Researcher: The target is an ABC transporter Uup C-terminal domain-containing protein from Flavonifractor.

Target sequence: MGDTLDFPAFPGQPELDGMDRAQLLSCLERIQLMLEHLDELEPEDMDSDAYEVWGERHEALEDLADELQDRLDELE

Starting antibody Fv, numbered sequentially along each chain: VH: DVHLQESGPGLVKPSQSLSLTCYVTGYSLSSNFYWTWIRQFPGNKLEWMGYISSRGRTKYNPSLKNRISITRDTSKNQFFLKLNSVTAEDTASYYCAAERPRPIGDNSYWGQGTTLTVSS VL: QIVLTQSPAIMSASPGEKVTLTCSASSTSLRNYLYWYQQKPGSSPKLWIYSISNLASGVPARFSGSGSGTSYSLTISSLEAEDGASYFCHQGYRSPYTFGGGTKLEIK

A model of the two together, with the target as the first chain:
């Protein structure tokens, strides 16, 4: 288990391919709430190991949100 | 404090590539900033172009599609913008910046900008 | 992509007046990911207000930010001559991270 937050694994193409618009929107909303929570936990020292772990998790969630948004755009 | 300064050719001909360098002092590129390029068009509209993260991962504005590349050289503490196949619409002032993933204070440092003109 | 609309493009006001600048998001709440930048001629943009309502370091207390949903504001309680500048809103909610078109505040 992670130290501060459990993050979902990046969904694979088949999982995302099966989602409709409502499911993609719900997933995106959940990821944005996780980002908001993660932002509240930003460590004070940018040079710390804790900040490195926080930043990596932040990037992973951003990438997932971008993939979800790309899928939503394809359904338009 | 992070200090950033852009350097580039000032003038580029259409269909060529523009290449810009950002010189960074005060922090290592391994620091947890997003090392970002932003441009400002005539008429003052700002456009986020993309970044390279402290881990070397890139994210680009889809409007720039396959024309943009952002790279870095951590040994020189420099990061770079390359924009291919330029047109007059790419004429702008180009800024490099250090941004936190989500700003919570004094988290946004910008260079002074460099003007790049695309003209025959 | 999220479009941020700032209107009008140019606004004039006299010292001592209360000034409110607005920013509208096209489609969704930005939650806390709305920022304001100030830019004076010949200088780069500077972060002015972050997360809707927090003043960046060195920003005078006469500035404030507010908003929720798709509607956001920057307010200057009593305008000073040094406040003449262009003000841009910026969203960090969804990539591509977009800017508003700006409002140029001119001091009479």
């Amino acid at each position: 288990m992670g130290d501060t937050l459990d993050f979902p694994a990046f969904p694979g193409q088949p999982e995302l391919d099966g989602m409709d618009r409502a499911q993609l929107l719900s997933c995106l909303e959940r990821i944005q709430l996780m980002l908001e929570h993660l932002d509240e936990l930003e460590p004070e020292d940018m040079d710390s190991d804790a900040y490195e772990v926080w930043g990596e998790r932040h990037e992973a969630l951003e990438d997932l949100a971008d993939e979800l948004q790309d899928r939503l755009d394809e359904l338009e | 404090d992070v200090h950033l300064q852009e350097s580039g050719p000032g003038l580029v001909k259409p269909s060529q590539s523009l290449s810009l360098t950002c010189y960074v002092t005060g922090y290592s590129l391994s620091s947890n900033f997003y090392w970002t390029w932003i441009r400002q068009f005539p008429g003052n509209k700002l456009e986020w172009m993309g970044y390279i993260s402290s881990r070397g991962r890139t994210k680009y504005n889809p409007s720039l599609k396959n024309r943009i590349s952002i790279t870095r050289d951590t040994s020189k503490n420099q990061f770079f913008l390359k924009l291919n196949s330029v047109t007059a619409e790419d004429t702008a002032s180009y800024y490099c910046a250090a941004e936190r993933p989500r700003p919570i204070g004094d988290n946004s440092y910008w260079g002074q900008g460099t003007t790049l003109t695309v003209s025959s | 992509q999220i479009v941020l609309t700032q209107s009008p493009a140019i606004m004039s006001a006299s010292p001592g007046e209360k000034v409110t600048l607005t920013c509208s998001a096209s489609s969704t709440s930005l939650r806390n990911y709305l920022y304001w930048y100030q830019q004076k001629p010949g200088s780069s943009p500077k972060l002015w207000i972050y997360s809707i309502s927090n003043l960046a370091s060195g920003v005078p207390a006469r500035f404030s930010g507010s908003g929720s949903g798709t509607s956001y504001s920057l307010t200057i309680s009593s305008l000073e001559a040094e406040d003449g500048a262009s003000y841009f809103c910026h969203q960090g909610y969804r990539s591509p991270y977009t800017f508003g078109g700006g409002t140029k505040l001119e001091i009479k």

All structures and binding effects discussed here are inferred by computation, not observed in experiments.

What does heavy N32V + light R94Q do?

Modeller: The pair is predicted to impair binding. In CDR-H1, heavy N32 lies against target Y51 and hydrogen-bonds to target E52. Valine cannot make that bond and touches target G55 instead, while heavy R55 also loses its salt bridge to target E52. Light Q94 rests against target Q69, but the edits' separate effects are unclear. The starting design remains the reference.

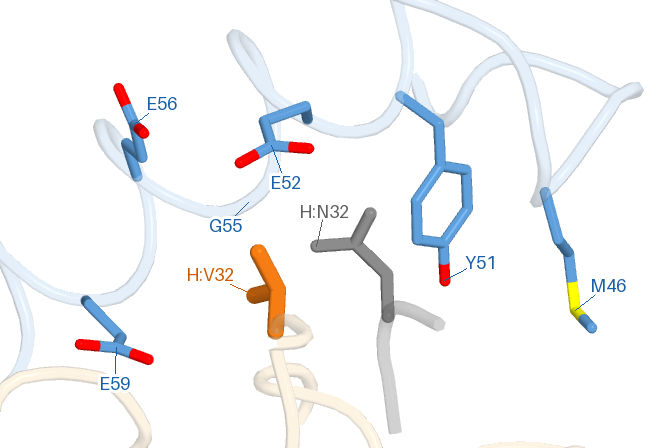
Heavy N32V near target Y51, E52 and G55, with the old side chain gray, the new one orange and target residues blue. Dashes in these pictures mark polar contacts in a single prediction; a bond that most other predictions lack is treated as absent in the text.

Researcher: What about heavy P101V, in CDR-H3?

Modeller: It ranks lower. Proline sits against target W54, whereas valine only grazes target E62. Neighbouring heavy R102 gains a salt bridge to target E62 but stops packing against target D39 and H58. Proline's rigid ring may help hold this loop in shape.

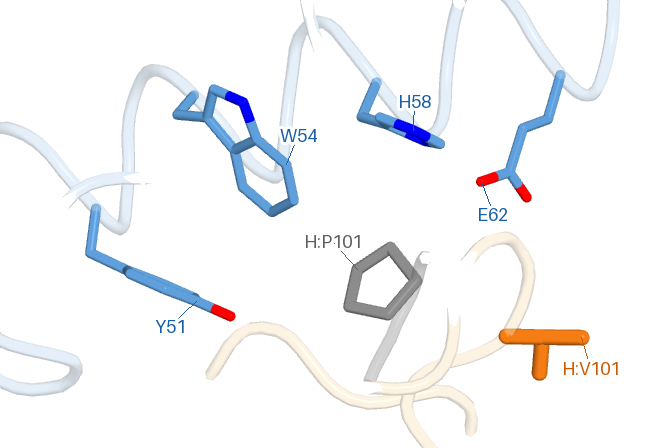
Heavy P101V with target Y51, W54, H58 and E62.

Researcher: And light R31W?

Modeller: The modelled interaction gets weaker. This CDR-L1 arginine forms a salt bridge with target E36. Tryptophan spreads over target Q32, L33 and E36, but the extra surface apparently cannot make up for the lost charge pairing.

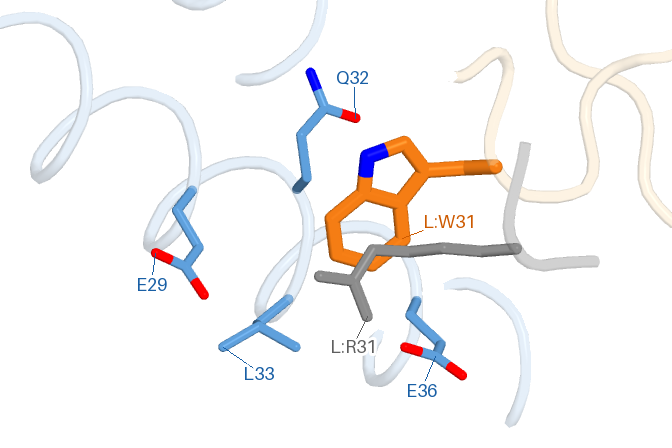
Light R31W with target Q32, L33 and E36.

Researcher: How does light Y33N fare?

Modeller: It underperforms in silico. The CDR-L1 tyrosine leans on target D39 and hydrogen-bonds to it. Asparagine is also polar but probably too short, and it makes no lasting contact with the target.

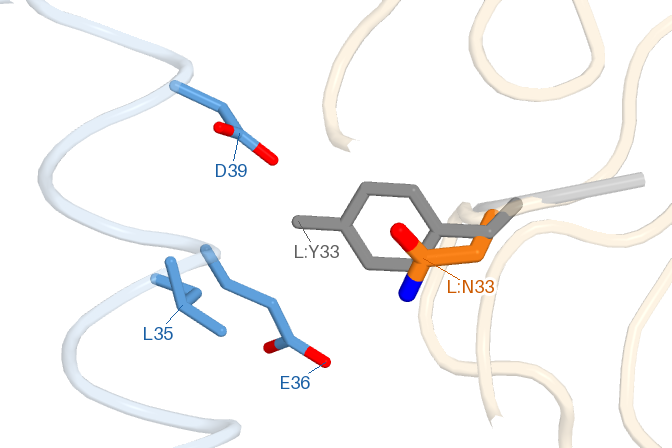
Light Y33N with target L35, E36 and D39.

Researcher: Heavy Y34F removes just a hydroxyl. What happens?

Modeller: It is predicted to impair binding severely. Heavy Y34, in CDR-H1, lies against target E59 and E62 and hydrogen-bonds to the latter. With phenylalanine, no reliable binding arrangement emerges. A wholly nonpolar ring probably sits poorly beside these carboxylates.

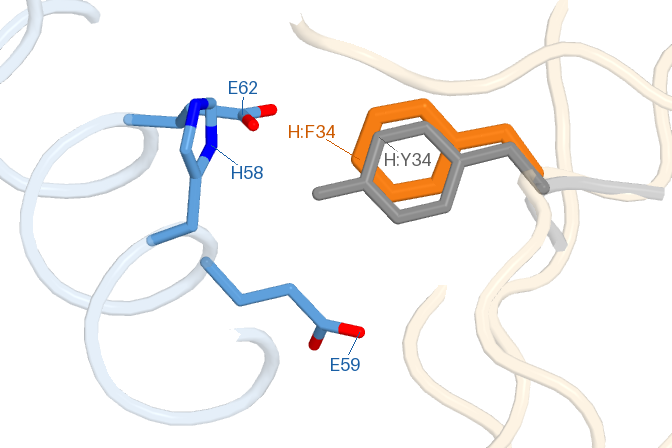
Heavy Y34F, laid onto the reference pose, with target H58, E59 and E62.

Researcher: What about heavy Y27F + light Y33R?

Modeller: That design ranks far lower, and its placement on the target is uncertain. Heavy Y27 only brushes target D47, while light Y33 hydrogen-bonds to target D39. Arginine might seem a natural partner for that aspartate, but there are no dependable new contacts to show which edit causes the drop.

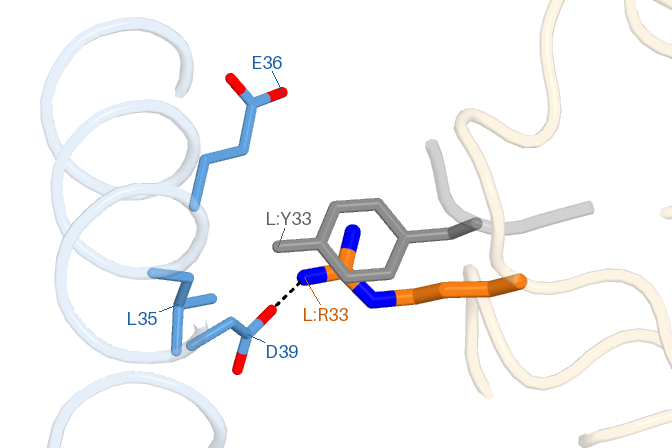
Light Y33R with target L35, E36 and D39.

Researcher: And heavy R102L + light S95R?

Modeller: Together they weaken the modelled interaction. Heavy R102 forms a salt bridge with target D39 and lies along target H58, while leucine scarcely reaches the aspartate. In CDR-L3, light R95 turns a marginal contact with target D66 into a salt bridge. That gain seems insufficient, especially as heavy K59 and Y51 also let go of target E62.

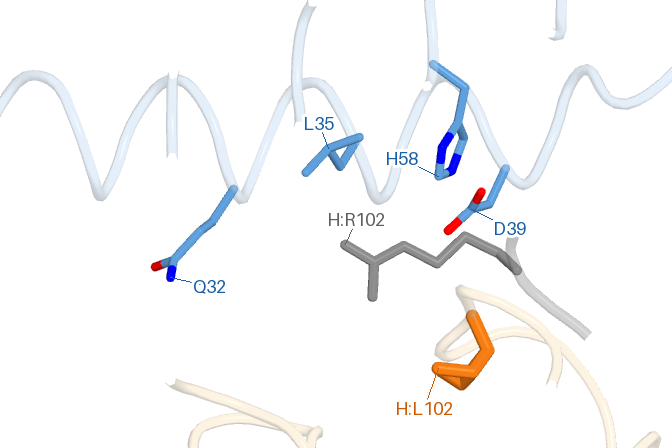
Heavy R102L with target L35, D39 and H58.

Researcher: What comes of heavy G56E + heavy I104R?

Modeller: This pair is predicted to improve binding. In CDR-H3, heavy I104 hardly touches target D39 and E42, whereas arginine forms a salt bridge with E42, in a target loop. Heavy position 56, in CDR-H2, has no stable contact before or after. The new charge pair is the likelier explanation, though neither edit appears alone. This design becomes the reference.

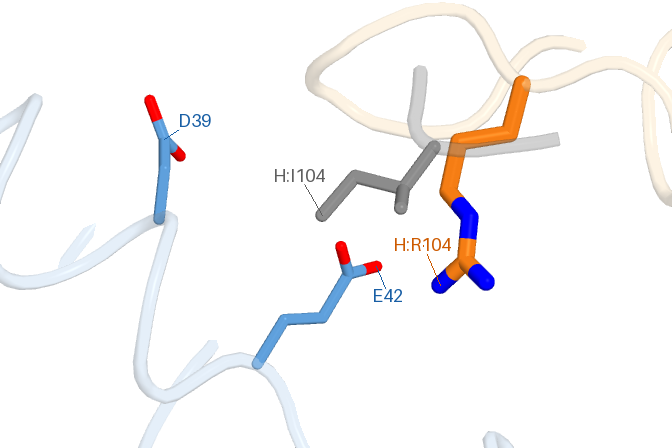
Heavy I104R with target D39 and E42.

Researcher: How about heavy Y34H + S53H + R57Y + R100N?

Modeller: It underperforms badly in silico. Heavy H34 and H53 only skim target E59, giving up hydrogen bonds to target E62 and E59, respectively. Heavy Y57 replaces a salt bridge to target D63 with packing and a hydrogen bond, and heavy N100 loses the salt bridge to target E42. New charge pairs form elsewhere, but apparently do not offset these losses.

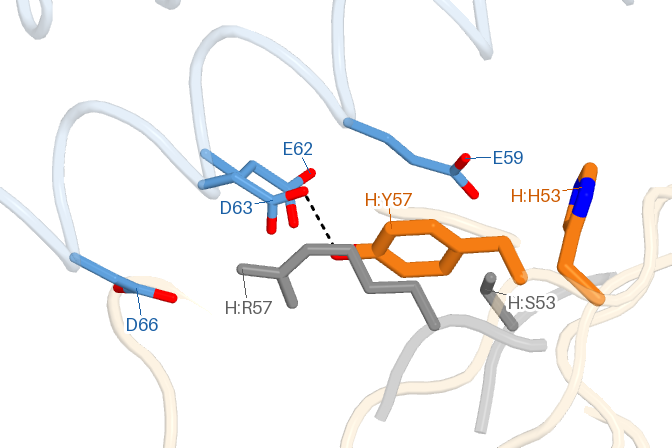
Heavy R57Y and S53H with target E59, E62, D63 and D66.

Researcher: What does heavy R102Y do by itself?

Modeller: The modelled interaction gets much weaker, with no trustworthy pose. Arginine pairs with target D39, and tyrosine offers neither its charge nor its flexibility. As this is the only edit, it points to heavy R102 as an anchor.

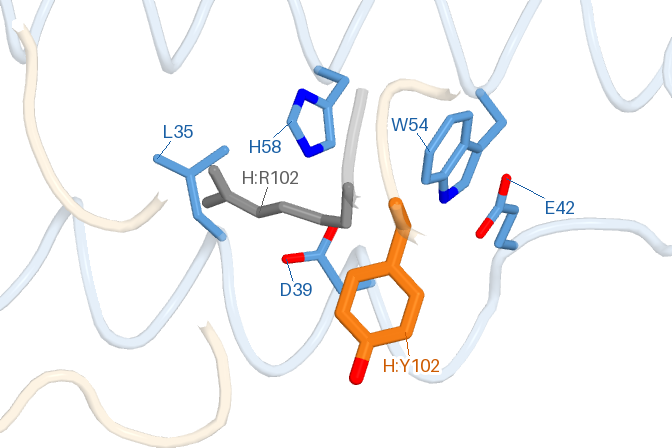
Heavy R102Y, laid onto the reference pose, with target L35, D39, W54 and H58.

Researcher: And heavy Y34W + Y51F + S53E together with light Y97L?

Modeller: The combination ranks much lower. Heavy W34 and F51 lose the tyrosines' hydrogen bonds to target E62, and light L97 loses a faint contact there. Heavy E53 puts a negative charge beside target E59, where serine made a hydrogen bond. The antibody shifts, and heavy R102 loses its salt bridge to target D39. Repulsion and lost hydroxyls could both contribute.

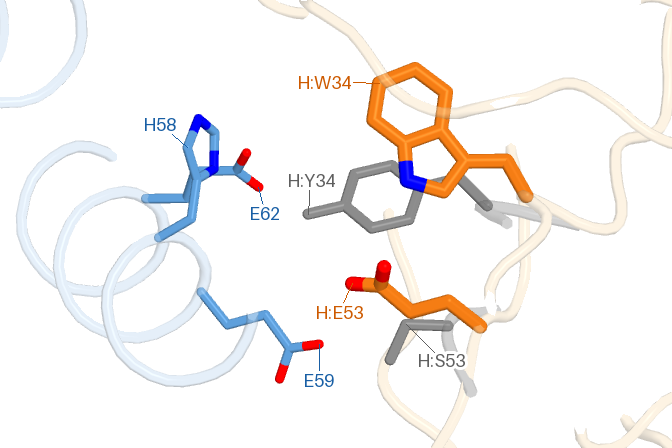
Heavy Y34W and S53E with target H58, E59 and E62.

Researcher: What about light R94H?

Modeller: It outperforms the reference in silico. This CDR-L3 arginine rests on target Q69 without a salt bridge. Histidine fits against target D66, Q69 and D70 and hydrogen-bonds to the aspartates. Its compact polar ring seems to suit this stretch of helix better than a long charged chain. Nearby, heavy K59 switches from target E62 to D63. The edit joins the reference.

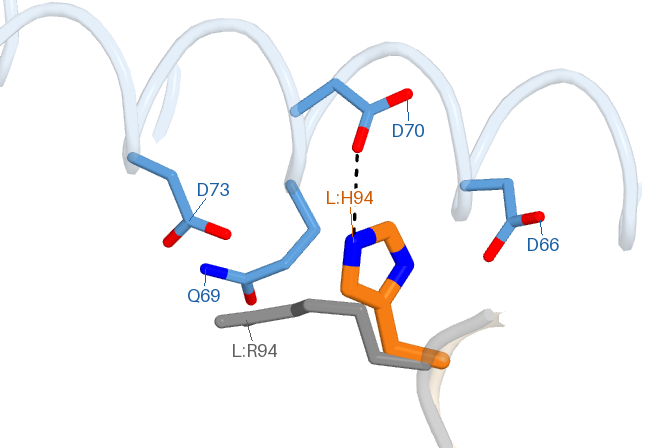
Light R94H, with the old binder laid onto the new pose, beside target D66, Q69 and D70.

Researcher: How does heavy Y27E + N32W + S53P with light Y33T compare?

Modeller: The modelled interaction gets stronger. Heavy W32 keeps asparagine's hydrogen bond to target E52 and covers a broader patch: target Y51, E52, G55, E56 and E59. The target's glycine presumably leaves room for the ring. Heavy P53 trades serine's hydrogen bond for packing against target E59. That glutamate loses its salt bridge to heavy R55 but accepts hydrogen bonds from the backbone of heavy S54, R55 and E56, suggesting that proline shapes CDR-H2 around it.

Heavy E27 sits near the like-charged target D47, and light T33 has no persistent contact, though light Y33 was already barely engaged in this reference. No edit can be credited individually, and all are carried forward.

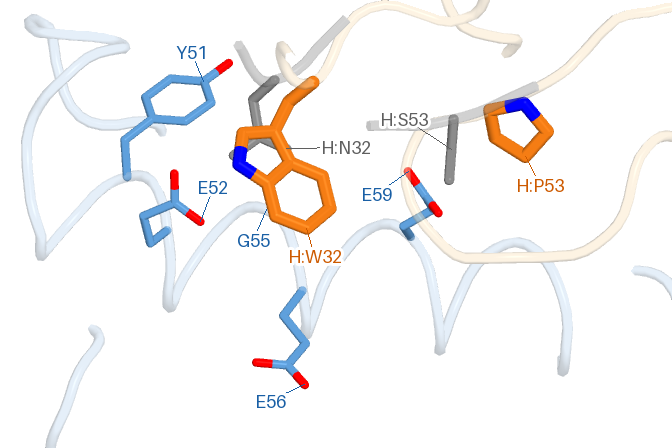
Heavy N32W and S53P with target Y51, E52, G55, E56 and E59.

Researcher: What happens with heavy R102H + light H94N?

Modeller: They are predicted to impair binding. Heavy H102 hydrogen-bonds to target D39 and touches target H58, but lacks arginine's salt bridge and its reach to target Q32, L35 and E62. Light N94 hydrogen-bonds to target Q69 while giving up target D66 and D70. Either loss could account for the result.

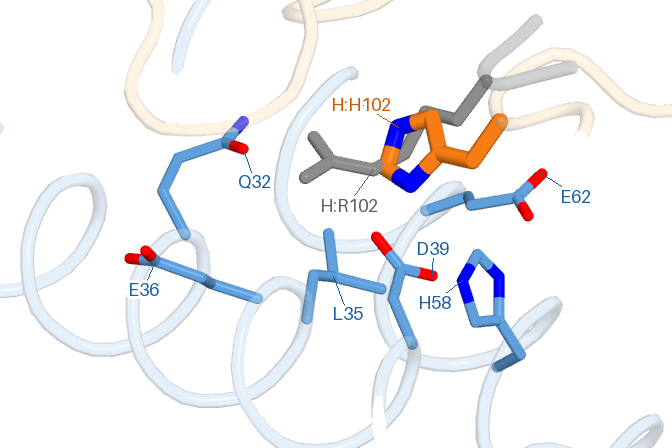
Heavy R102H with target Q32, L35, D39, H58 and E62.

Researcher: And heavy Y34H alone?

Modeller: It ranks lower. In this reference, tyrosine lies against target E59 without its earlier hydrogen bond to target E62. Histidine restores that bond but loses the packing, and heavy R57 loses a salt bridge to target E67. Considering phenylalanine too, the position seems to favor tyrosine's combination of size and polarity.

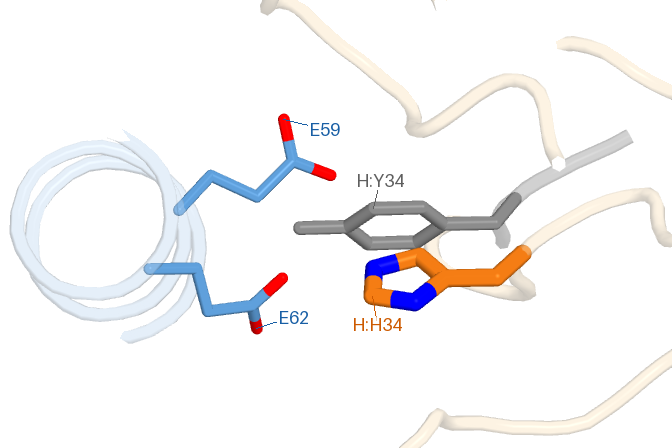
Heavy Y34H with target E59 and E62.

Researcher: What does heavy R55K change?

Modeller: It ranks about level with the reference. Lysine keeps the backbone hydrogen bond to target E59 but drops the salt bridge to target E52. That bridge appears dispensable here, at least while the positive charge remains. The reference keeps arginine.

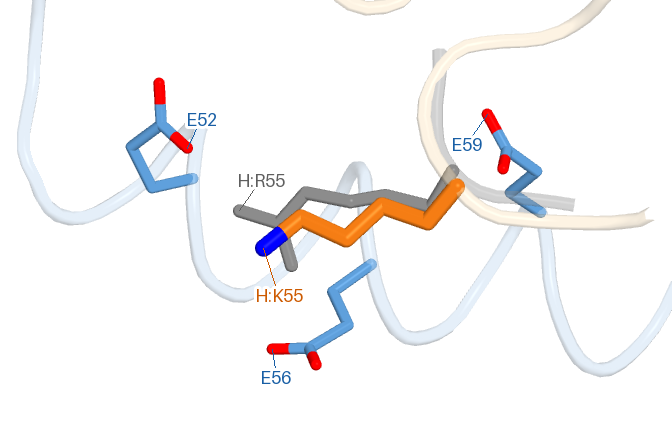
Heavy R55K with target E52, E56 and E59.

Researcher: How about heavy R100D + R102I with light Y93G + Y97W?

Modeller: This design underperforms by a wide margin in silico, and its pose cannot be trusted. The heavy edits remove the arginines paired with target E42 and D39, and bring another acid toward an acidic surface. Light G93 removes the ring resting on target Q32, while light W97 adds bulk where tyrosine just grazed target D66. Their individual shares cannot be separated.

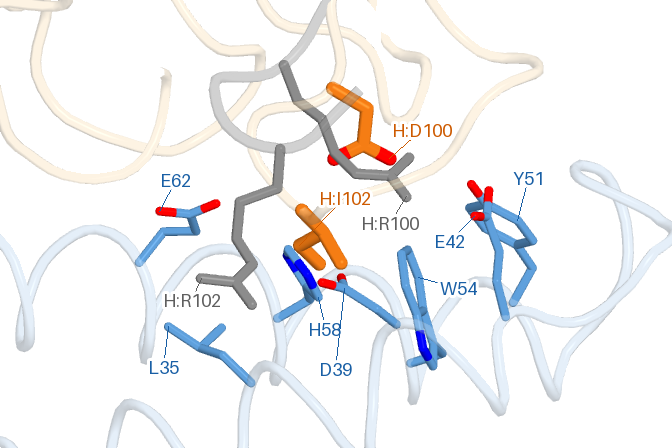
Heavy R102I and R100D, laid onto the reference pose, with target L35, D39, E42 and E62.

Researcher: Which design is best overall?

Modeller: The one carrying heavy Y27E + N32W + S53P + G56E + I104R and light Y33T + R94H. It ranks far higher than the start, and its interface is predicted with confidence.

Its sequence: VH: DVHLQESGPGLVKPSQSLSLTCYVTGESLSSWFYWTWIRQFPGNKLEWMGYIPSRERTKYNPSLKNRISITRDTSKNQFFLKLNSVTAEDTASYYCAAERPRPRGDNSYWGQGTTLTVSS VL: QIVLTQSPAIMSASPGEKVTLTCSASSTSLRNTLYWYQQKPGSSPKLWIYSISNLASGVPARFSGSGSGTSYSLTISSLEAEDGASYFCHQGYHSPYTFGGGTKLEIK

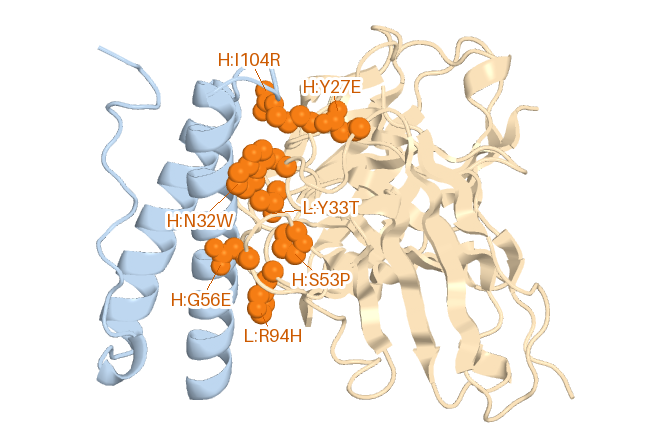
The whole final complex, with the target pale blue, the binder pale orange and side chains that differ from the start as orange spheres.

Researcher: So what does this target want from a binder?

Modeller: The predictions favor well-placed positive charges against its acidic helices and loop. Heavy R102 pairs with target D39, heavy R100 with target E42, and light R31 with target E36. Heavy R104 now reaches target E40, while heavy R57 and K59 cover target D63, D66 and E67. Heavy position 55 takes arginine or lysine.

They also favor rings that combine packing with polarity: light H94 at target D66 to D70, heavy Y34 at target E59 and, within a group of edits, heavy W32 around target G55. Proline suits heavy 101 and may, at heavy 53, help the backbone grip target E59.

The predictions argue against replacing heavy R102, Y34 or P101, trading light R31 for bulk, or shortening light Y33 while it still holds target D39. An acid at heavy 53 or 100 looks risky, although acids at heavy 27 and 56 are tolerated. Extra arginine is no guarantee of predicted improvement: shape and reach seem to matter alongside charge.